Student: The target is the LysR substrate-binding domain-containing protein from Betaproteobacteria.
Target sequence: MRGCDVEPLGAMRYRCVASPQFRARWFVKGMTRAVVRQAPAVVFARKDRLQSDFLLKHFGVPEDGFPRHYVPASDPYMQAIVLGLGWGMLPELQMRDMRERGMVVDLAPTRPVDVALYWHAWKVQSPRMERLSRTLVTQARQLLKGGRA
Starting antibody, heavy then light variable domain, each chain numbered straight through: VH: QVHLVQSGSELKKPGASVKVSCKASGYISSIPSIKWVRQAPGQGLEWMGWINTITGVPAYAQGFTGRFVFSLDTSVDTAFLEISSLKTEDTGIYYCATILIYRVSPTSPRKLFKDVWGRGTLVTVSS VL: QSVLTQPPSASGTPGQSVNISCSGSSSILGINDVYWYQQLPGTAPKLLIYRNDERPSGVPDRFSGSKSDTSASLAISGLRSEDEADYYCATLESFDLAWLFGGGTKLTVL

In silico complex, binder last:
């Protein structure tokens, strides 16, 4: 962080997802305050606030007001959702493939969560590192929401 | 090269049952799901639901939660659609299908999107 | 009928361009991707366009798609006699994973 410049890249869009069976068991009539307080979530790490911020914003559920499993590795996290351990948050880009293959459903299609992403670059860079950084920033901005800003 | 090979046409009377098969050319467990689509004569496509090929658990579209049963037999790499208490309005072509998404190579971000359909099974229900 | 509305027929002459429309509510098309299927007589459907505007391998670039919040369009340029078929738009409904098909458009090449 010290000695670094910070450039915005845009936002990674996340969606609330669950397996079709988890949705059929818990969310027959959609997400409600009563149900989200009982349906277990899959959370990446204790500091990850995607689910807790979403539930507070839309349902007024406090941070300690819902059950959860912590799964702090990317592939096991995704598989825990697919196997029906709980609902979770996935990047929209990943969710598209999985929906088309019947593996997950979008629990809240009108309620995306956009997480701003930033590039941290050392303030003093070689010309080669500066070119690499510019390429990475350009490619990331093409994939992320609002990245051209 | 995944192919889906469907059973031949069926002629049935109202009240009978029919079981349509959909055999995968490779391991059906390597396919994430099989969807079923109906097409009545002269009509459009109607999605009936799908079956998860890993868990064997089906999900049905509204209107297909009663007389229609999806099942799987991994020992013969085959998905099945069974229709009981057949009605004349069940007449139509029944397709099985899947969507496959592959990476071009292990390190490539590029993916191939492949849509695979069986040829369809005509079921005729007539008295 | 379906929640996706297509004209029942369309026509053009060889070499011409044609658009096939697909209309729906913003609660469907505003949030879901559109897919286009071609069905030649007596055959299974074949995917032409996925995720609004993308082509599977082997689909020529004279087929293209576009989408707004209430409509989608399949454009076919350089019409050929082999393009005579039924065309269906479809979407994958988010909540129930239900494939919703339009009623289909019969394209005639004169």
């Amino acid at each position: 962080m010290r000695g670094c410049d910070v450039e915005p890249l845009g936002a990674m869009r996340y969606r609330c997802v669950a397996s079709p069976q988890f949705r059929a068991r818990w969310f027959v009539k959609g997400m409600t305050r009563a149900v989200v307080r009982q349906a277990p979530a899959v959370v990446f790490a204790r500091k990850d606030r995607l689910q807790s911020d979403f539930l507070l914003k839309h349902f007024g559920v406090p941070e300690d007001g819902f059950p959860r499993h912590y799964v702090p590795a990317s592939d096991p996290y995704m598989q825990a959702i697919v196997l029906g351990l709980g609902w979770g948050m996935l990047p929209e880009l990943q969710m598209r493939d999985m929906r088309e293959r019947g593996m997950v459903v979008d629990l809240a299609p009108t309620r995306p969560v956009d997480v701003a992403l930033y590039w941290h670059a050392w303030k003093v860079q070689s010309p080669r590192m500066e070119r690499l950084s510019r390429t990475l920033v350009t490619q990331a901005r093409q994939l992320l929401k609002g990245g051209r800003a | 090269q995944v192919h889906l090979v469907q059973s031949g046409s069926e002629l049935k009377k109202p009240g009978a049952s029919v079981k349509v098969s959909c055999k995968a050319s490779g391991y059906i467990s390597s396919i994430p799901s099989i969807k079923w689509v109906r097409q009545a004569p002269g009509q459009g496509l109607e999605w009936m639901g799908w079956i998860n090929t890993i868990t064997g658990v089906p999900a049905y579209a509204q209107g297909f939660t009663g007389r229609f049963v999806f099942s799987l037999d991994t020992s013969v790499d085959t998905a099945f659609l069974e229709i009981s208490s057949l009605k004349t309005e069940d007449t139509g072509i029944y397709y099985c299908a899947t969507i496959l998404i592959y990476r071009v190579s292990p390190t490539s971000p590029r993916k191939l999107f492949k849509d695979v359909w069986g040829r369809g099974t005509l079921v005729t229900v007539s008295s | 009928q379906s929640v996706l509305t297509q004209p029942p027929s369309a026509s053009g002459t060889p070499g011409q361009s044609v658009n096939i429309s697909c209309s729906g509510s913003s609660s469907i098309l505003g949030i879901n991707d559109v897919y286009w299927y071609q069905q030649l007589p007596g055959t299974a459907p074949k995917l032409l366009i996925y995720r609004n505007d993308e082509r599977p391998s082997g689909v020529p670039d004279r087929f293209s798609g576009s989408k707004s919040d209430t409509s989608a369009s399949l454009a076919i340029s350089g019409l050929r006699s082999e393009d005579e078929a039924d065309y269906y738009c479809a979407t994958l409904e988010s909540f129930d994973l239900a494939w919703l098909f339009g009623g289909g458009t019969k394209l005639t090449v004169l």
All the structures here are computed, and every verdict on binding is inferred from them; nothing has been measured.

Student: The first step is heavy P32Y/S33T. Pro32 packs on the target's Arg101, and the Ser33 side chain hydrogen-bonds to the backbone of Arg101. I'm worried this pair might wreck binding. Should I be?

Tutor: No, the pair is predicted to enhance it, so both mutations go into the parent. Tyr32 now packs on Arg101 and Met103, while Thr33 keeps the hydrogen bond and adds packing on Gly102. Heavy Trp50 moves from Arg101 and Gly102 to Pro20. The larger aromatic side chain probably helps by covering more surface, but this step alone can't divide the credit.

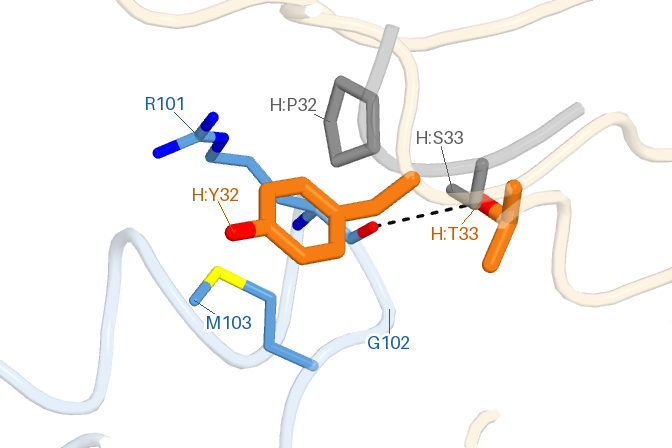
Heavy P32Y/S33T beside target Arg101, Gly102 and Met103, with the old side chains gray, the new ones orange and the target's residues blue. Throughout, dashed lines are the polar contacts of just the one model drawn; the text goes by what most predictions agree on, which may be fewer bonds.

Student: Next is light D96R. In the parent, Asp96 makes only marginal contact with the target's Arg23 and Val105. Should I expect D96R to boost binding?

Tutor: Yes, a boost is predicted, and Arg96 joins the parent. The contacts don't explain it, though: the new arginine sits near the target's Arg23, and two positive charges should repel. Elsewhere, heavy Tyr32 shifts its packing from Arg101 to Gly102, and light Ile31 packs on Pro109.

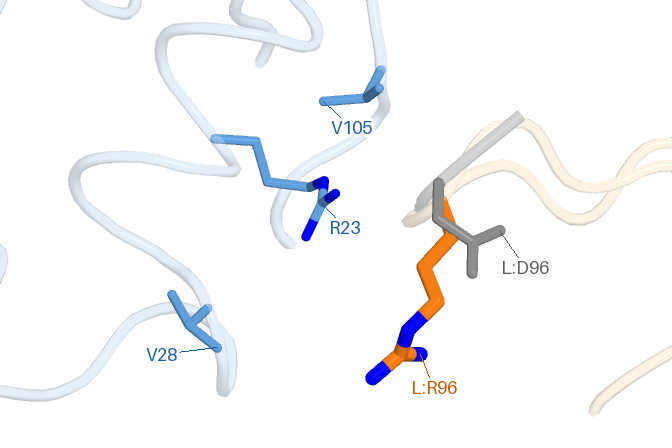
Light D96R, with target Arg23, Val28 and Val105.

Student: Now light L92Q. Leu92 packs on the target's Arg99 and Glu100. How does this variant compare with the parent in its affinity for the target?

Tutor: It is predicted to outperform the parent, so Gln92 is carried forward. Its side chain hydrogen-bonds to both the backbone and the side chain of Arg99, and still packs there. Light Asp33 also gains a salt bridge with Arg99, and light Arg96 a hydrogen bond to the backbone of Val28. The likely reason is polarity: glutamine can hydrogen-bond to Arg99, and leucine's side chain cannot.

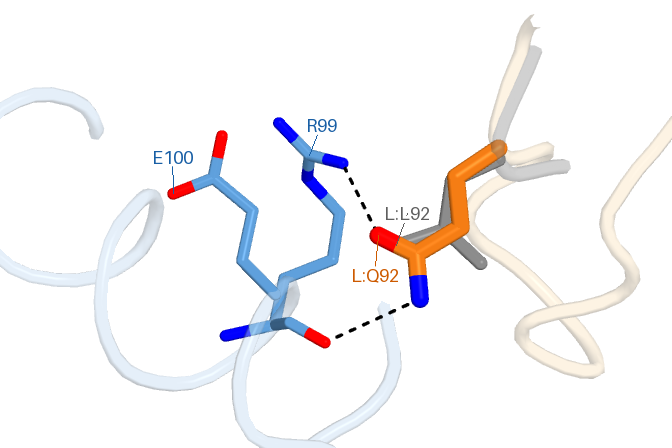
Light L92Q at target Arg99 and Glu100.

Student: Then light Y35N/F95Y. Tyr35 hydrogen-bonds to the target's Glu100 and packs on it. Phe95 packs on Arg23, Gly30 and Leu107, and its backbone hydrogen-bonds to Arg23. True or false: with both mutations, the binder no longer binds the target as well as the parent.

Tutor: True; it is predicted to bind far less well, and the parent stays as it was. Asn35 has no steady contact with the target. Tyr95 still packs on Arg23 and Leu107, and its side chain hydrogen-bonds to the backbones of Phe27 and Gly30. Asparagine is smaller and not aromatic, so losing the contact with Glu100 may be part of the damage, but the pair doesn't show which mutation is to blame.

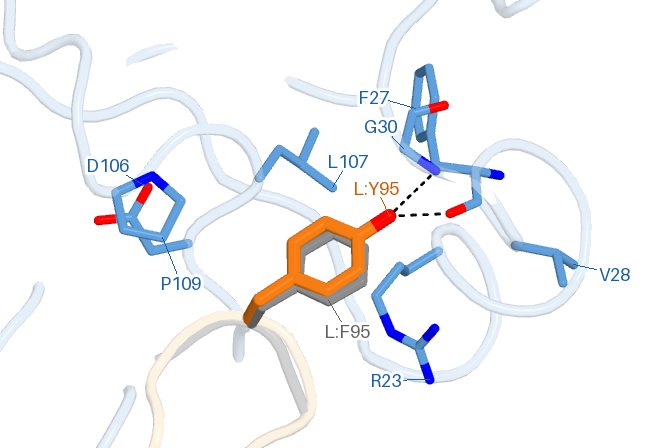
Light F95Y among target Arg23, Phe27, Val28, Gly30, Asp106, Leu107 and Pro109.

Student: Heavy T33S puts the original serine back, this time beside Tyr32. Thr33 hydrogen-bonds to the backbone of the target's Arg101 and packs on Gly102. Is T33S harmful or helpful to the complex?

Tutor: Neither; it is predicted to be roughly neutral, and the parent keeps Thr33. Ser33 holds the hydrogen bond but loses the packing on Gly102. The shared hydroxyl probably matters more than threonine's extra methyl. This also hints that Tyr32 brought most of the gain in the first step.

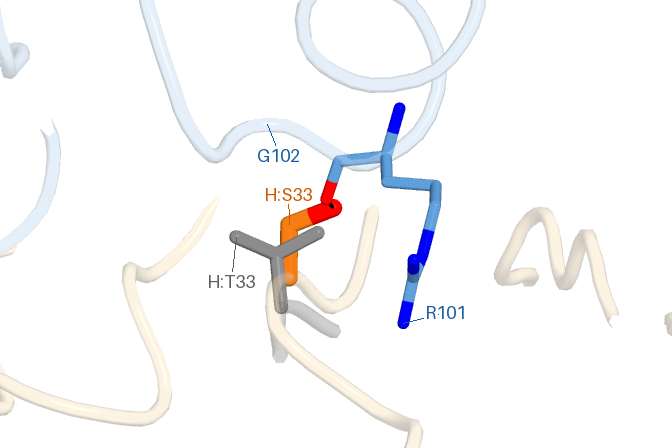
Heavy T33S at target Arg101 and Gly102.

Student: Light L97Q is next. Leu97 packs on the target's Gly102, Val104 and Val105. I'm worried L97Q might wreck binding. Should I be?

Tutor: Yes, binding is predicted to worsen by a large margin, so Leu97 stays. Gln97 does find partners: its side chain hydrogen-bonds to the backbones of Arg99 and Val104, and it packs on Arg99, Val104 and Val105. Those bonds apparently don't repay the cost of placing a polar group against two valines.

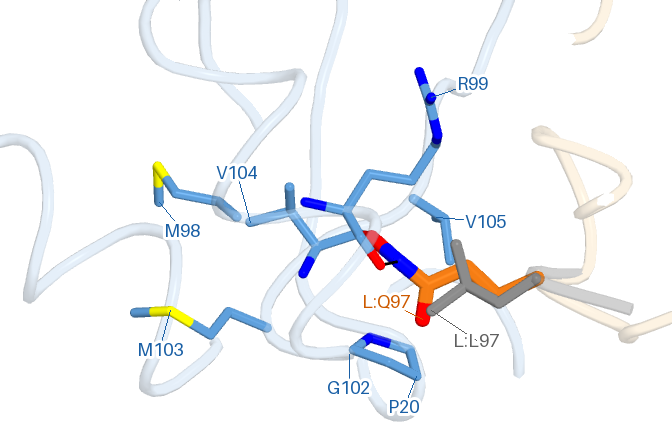
Light L97Q near target Pro20, Met98, Arg99, Gly102, Met103, Val104 and Val105.

Student: Light R51G comes next. Arg51 forms salt bridges with the target's Asp97 and Glu100 and packs on Arg96 and Glu100, though its charge also sits close to that of Arg96. Should I expect R51G to boost binding?

Tutor: No, expect a steep decline, by prediction; the parent is unchanged. The model doesn't place this variant reliably enough for its contacts to be read. Glycine has neither charge nor side chain to offer the two acids, which probably accounts for much of the loss.

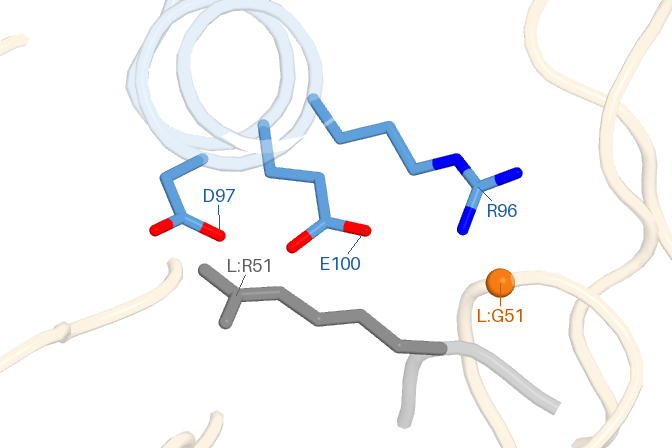
Light R51G facing target Arg96, Asp97 and Glu100.

Student: What about a large side chain in the same place, light R51Y? It replaces the same salt bridges and packing. I would like to know how it compares with the parent in affinity.

Tutor: It is predicted to fall far short of the parent, which stands. Tyr51 packs on Arg96 and Glu100, and its side chain hydrogen-bonds to Asp97 and to the backbones of Arg96 and Asp97. So contact is plentiful, but tyrosine is neutral, and the likely loss is the positive charge between two acids.

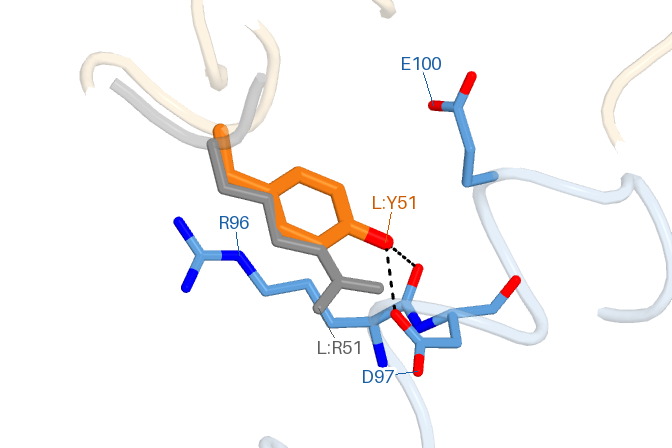
Light R51Y facing target Arg96, Asp97 and Glu100.

Student: Back to light 96, with R96L. Arg96 hydrogen-bonds to the backbone of the target's Val28 but lies near the like-charged Arg23. True or false: with R96L, the binder no longer binds as well as the parent.

Tutor: False; it is predicted to bind just as well, though with no gain to carry forward. Leu96 packs on Arg23 and gives up the hydrogen bond to Val28. The lost bond and the relieved repulsion may roughly cancel.

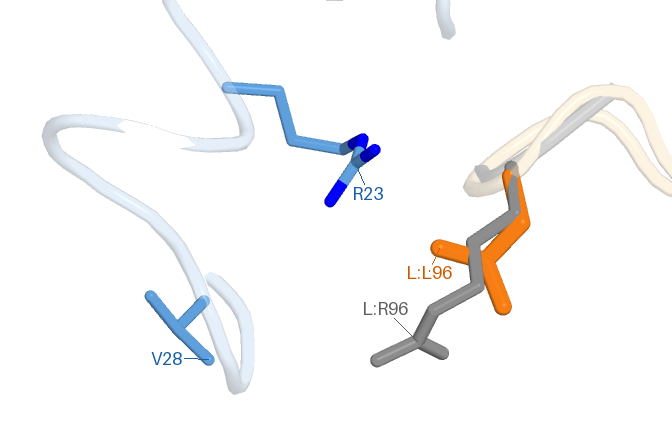
Light R96L near target Arg23 and Val28.

Student: Light R51H returns to the arginine that bridges the target's Asp97 and Glu100. Is it harmful or helpful to the complex?

Tutor: Harmful, and heavily so, according to the prediction; Arg51 remains. Again the modelled pose is too uncertain to read contacts from. Histidine is shorter than arginine and mostly uncharged at neutral pH, so it is probably a poor stand-in here.

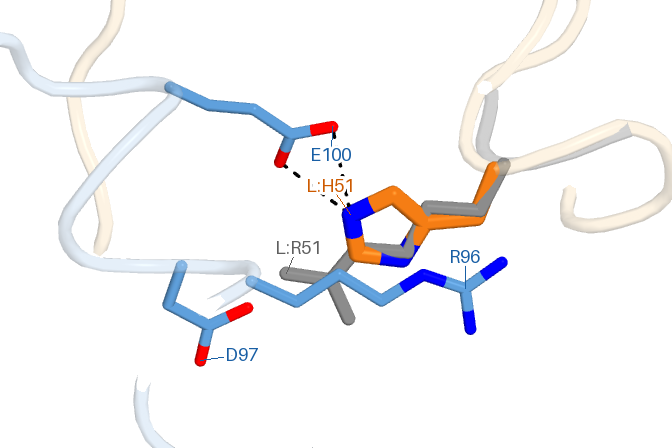
Light R51H facing target Arg96, Asp97 and Glu100.

Student: Now a pair across both chains, heavy T33D with light S94Y. Thr33 has its hydrogen bond to the backbone of Arg101 and its packing on Gly102. Ser94 pairs backbone to backbone with the target's Asp106. I'm worried the two might wreck binding. Should I be?

Tutor: Yes, binding is predicted to be far worse, and neither mutation is kept. Asp33 packs on Arg101 but no longer hydrogen-bonds to its backbone. Tyr94 gains contacts, packing on Arg99, Asp106 and Pro109 and hydrogen-bonding to Asp106. Light Asp33, meanwhile, loses its salt bridge with Arg99. The lost hydrogen bond at heavy 33 may contribute, but the two mutations can't be separated.

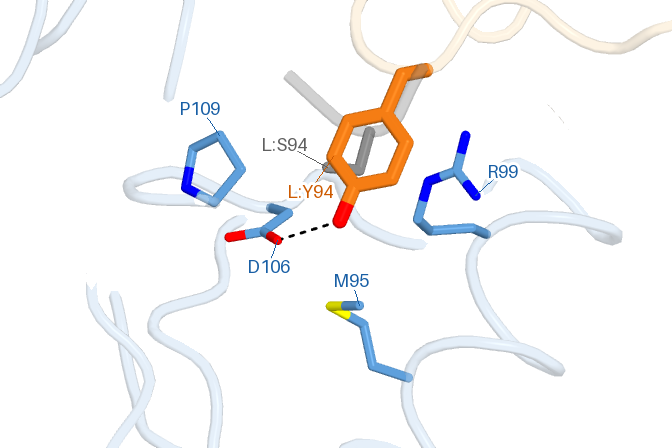
Light S94Y near target Met95, Arg99, Asp106 and Pro109.

Student: Heavy F113Y adds just a hydroxyl to a ring that packs on the target's Glu100. Should I expect it to boost binding?

Tutor: No, expect no real change, by prediction; the parent keeps Phe113. Tyr113 packs on Glu100 as before. The aromatic ring is common to both residues and is probably what counts.

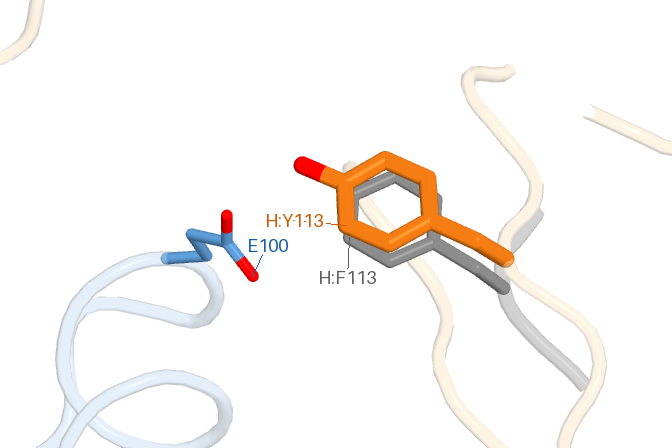
Heavy F113Y at target Glu100.

Student: Another cross-chain pair is heavy Y32K with light S94V. Tyr32 packs on the target's Gly102 and Met103, and Ser94 has its backbone pairing with Asp106. How does this variant compare with the parent in affinity?

Tutor: It is predicted to fall far short, so the parent holds. Lys32 packs on Arg101 and Met103. Val94 keeps the backbone pairing and adds packing on Arg99, Asp106 and Pro109. Lysine swaps an aromatic ring for a positive charge beside Arg101, a plausible cause, though Val94 can't be cleared.

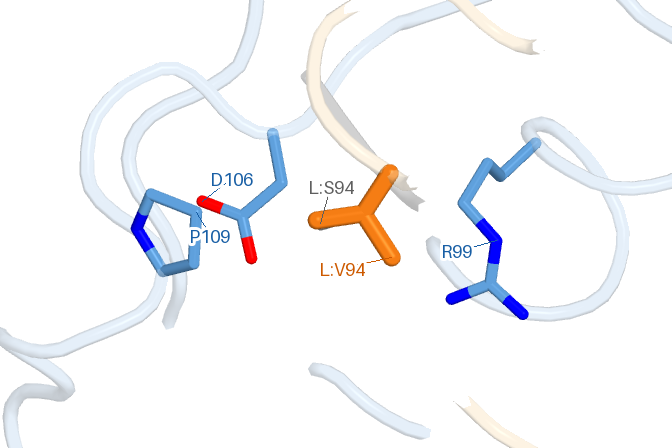
Light S94V near target Arg99, Asp106 and Pro109.

Student: Light Y35W/R51K changes both residues that engage Glu100: Tyr35 by a hydrogen bond and packing, Arg51 by a salt bridge and packing, with a second salt bridge to Asp97. True or false: the binder no longer binds as well as the parent.

Tutor: True; it is predicted to bind much less well, and the parent is kept. Trp35 has no steady contact with the target. Lys51 keeps the salt bridge with Glu100 but loses the one with Asp97. So positive charge at light 51 may not be enough without arginine's reach to both acids, although Trp35 may share the blame.

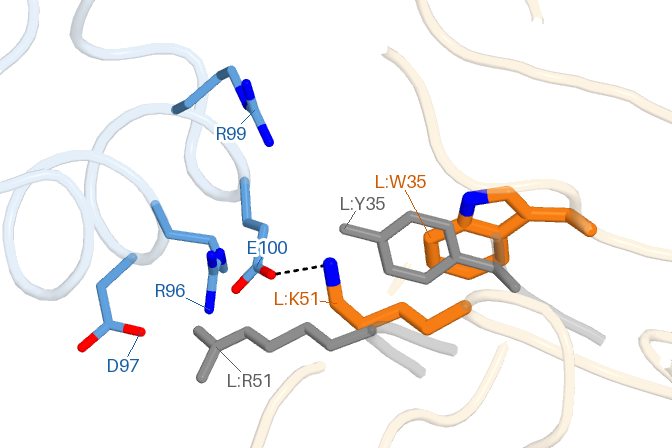
Light Y35W/R51K around target Arg96, Asp97, Arg99 and Glu100.

Student: Heavy Y32N/I99E touches two loops. Tyr32 packs on the target's Gly102 and Met103, and Ile99 packs on Glu100. Is the pair harmful or helpful to the complex?

Tutor: Harmful, by prediction, and the parent stands. Asn32 hydrogen-bonds to Arg101 and packs on Arg101 and Met103, while Glu99 has only slight contact with Glu100 and Arg101. Heavy Thr33 loses its hydrogen bond to Arg101, and light Arg51 its salt bridge with Asp97. Placing an acid near Glu100 probably hurts, but losing Tyr32 may matter as well.

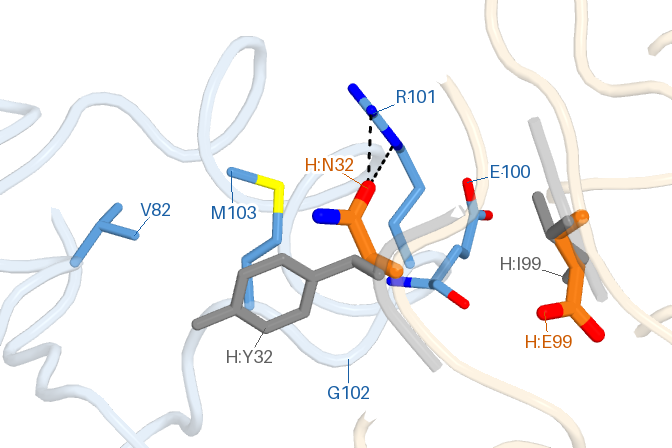
Heavy Y32N/I99E near target Val82, Glu100, Arg101, Gly102 and Met103.

Student: Which design comes out on top, then?

Tutor: The parent with heavy P32Y/S33T and light D96R and L92Q. It is predicted to bind far better than the starting antibody.
Best design, heavy then light: VH: QVHLVQSGSELKKPGASVKVSCKASGYISSIYTIKWVRQAPGQGLEWMGWINTITGVPAYAQGFTGRFVFSLDTSVDTAFLEISSLKTEDTGIYYCATILIYRVSPTSPRKLFKDVWGRGTLVTVSS VL: QSVLTQPPSASGTPGQSVNISCSGSSSILGINDVYWYQQLPGTAPKLLIYRNDERPSGVPDRFSGSKSDTSASLAISGLRSEDEADYYCATQESFRLAWLFGGGTKLTVL

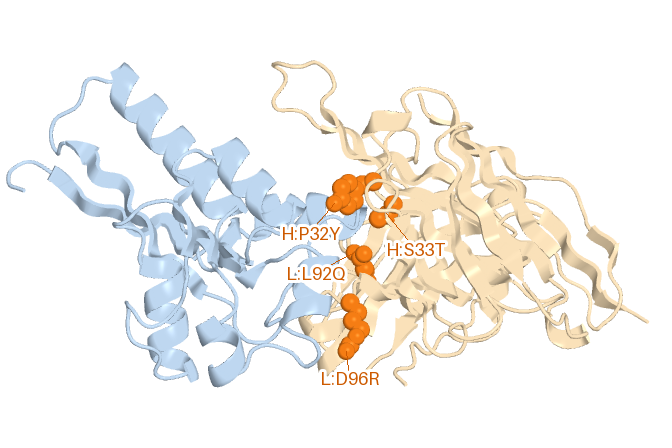
The whole final complex, with the target pale blue, the binder pale orange and the side chains that differ from the start shown as orange spheres.

Student: What does this target want from a binder?

Tutor: The predictions favor matching each side chain to its patch of the target.

The clearest demand is at light 51, which faces Asp97 and Glu100. Arginine is favored; glycine, tyrosine and histidine each fail badly alone, and lysine fails alongside Y35W. Light 97 wants a greasy side chain such as leucine against Val104 and Val105, not glutamine. Light 92 favors glutamine, which can hydrogen-bond to Arg99.

At heavy 32, tyrosine looks best over Gly102 and Met103; lysine and asparagine both lose, though each was tested in a pair. Heavy 33 suits a small hydroxyl residue, serine or threonine, that reaches the backbone of Arg101; aspartate is doubtful. Heavy 113 accepts either phenylalanine or tyrosine on Glu100.

Light 96 takes arginine or leucine equally well and prefers arginine to aspartate, for reasons the contacts leave unclear. Tyrosine at light 35 is probably worth keeping for Glu100, since asparagine and tryptophan both lose contact there, again in pairs. An acid at heavy 99, near Glu100, is best avoided until it is tested alone. Light 94 and 95 remain open, because their mutations were only tried together with others.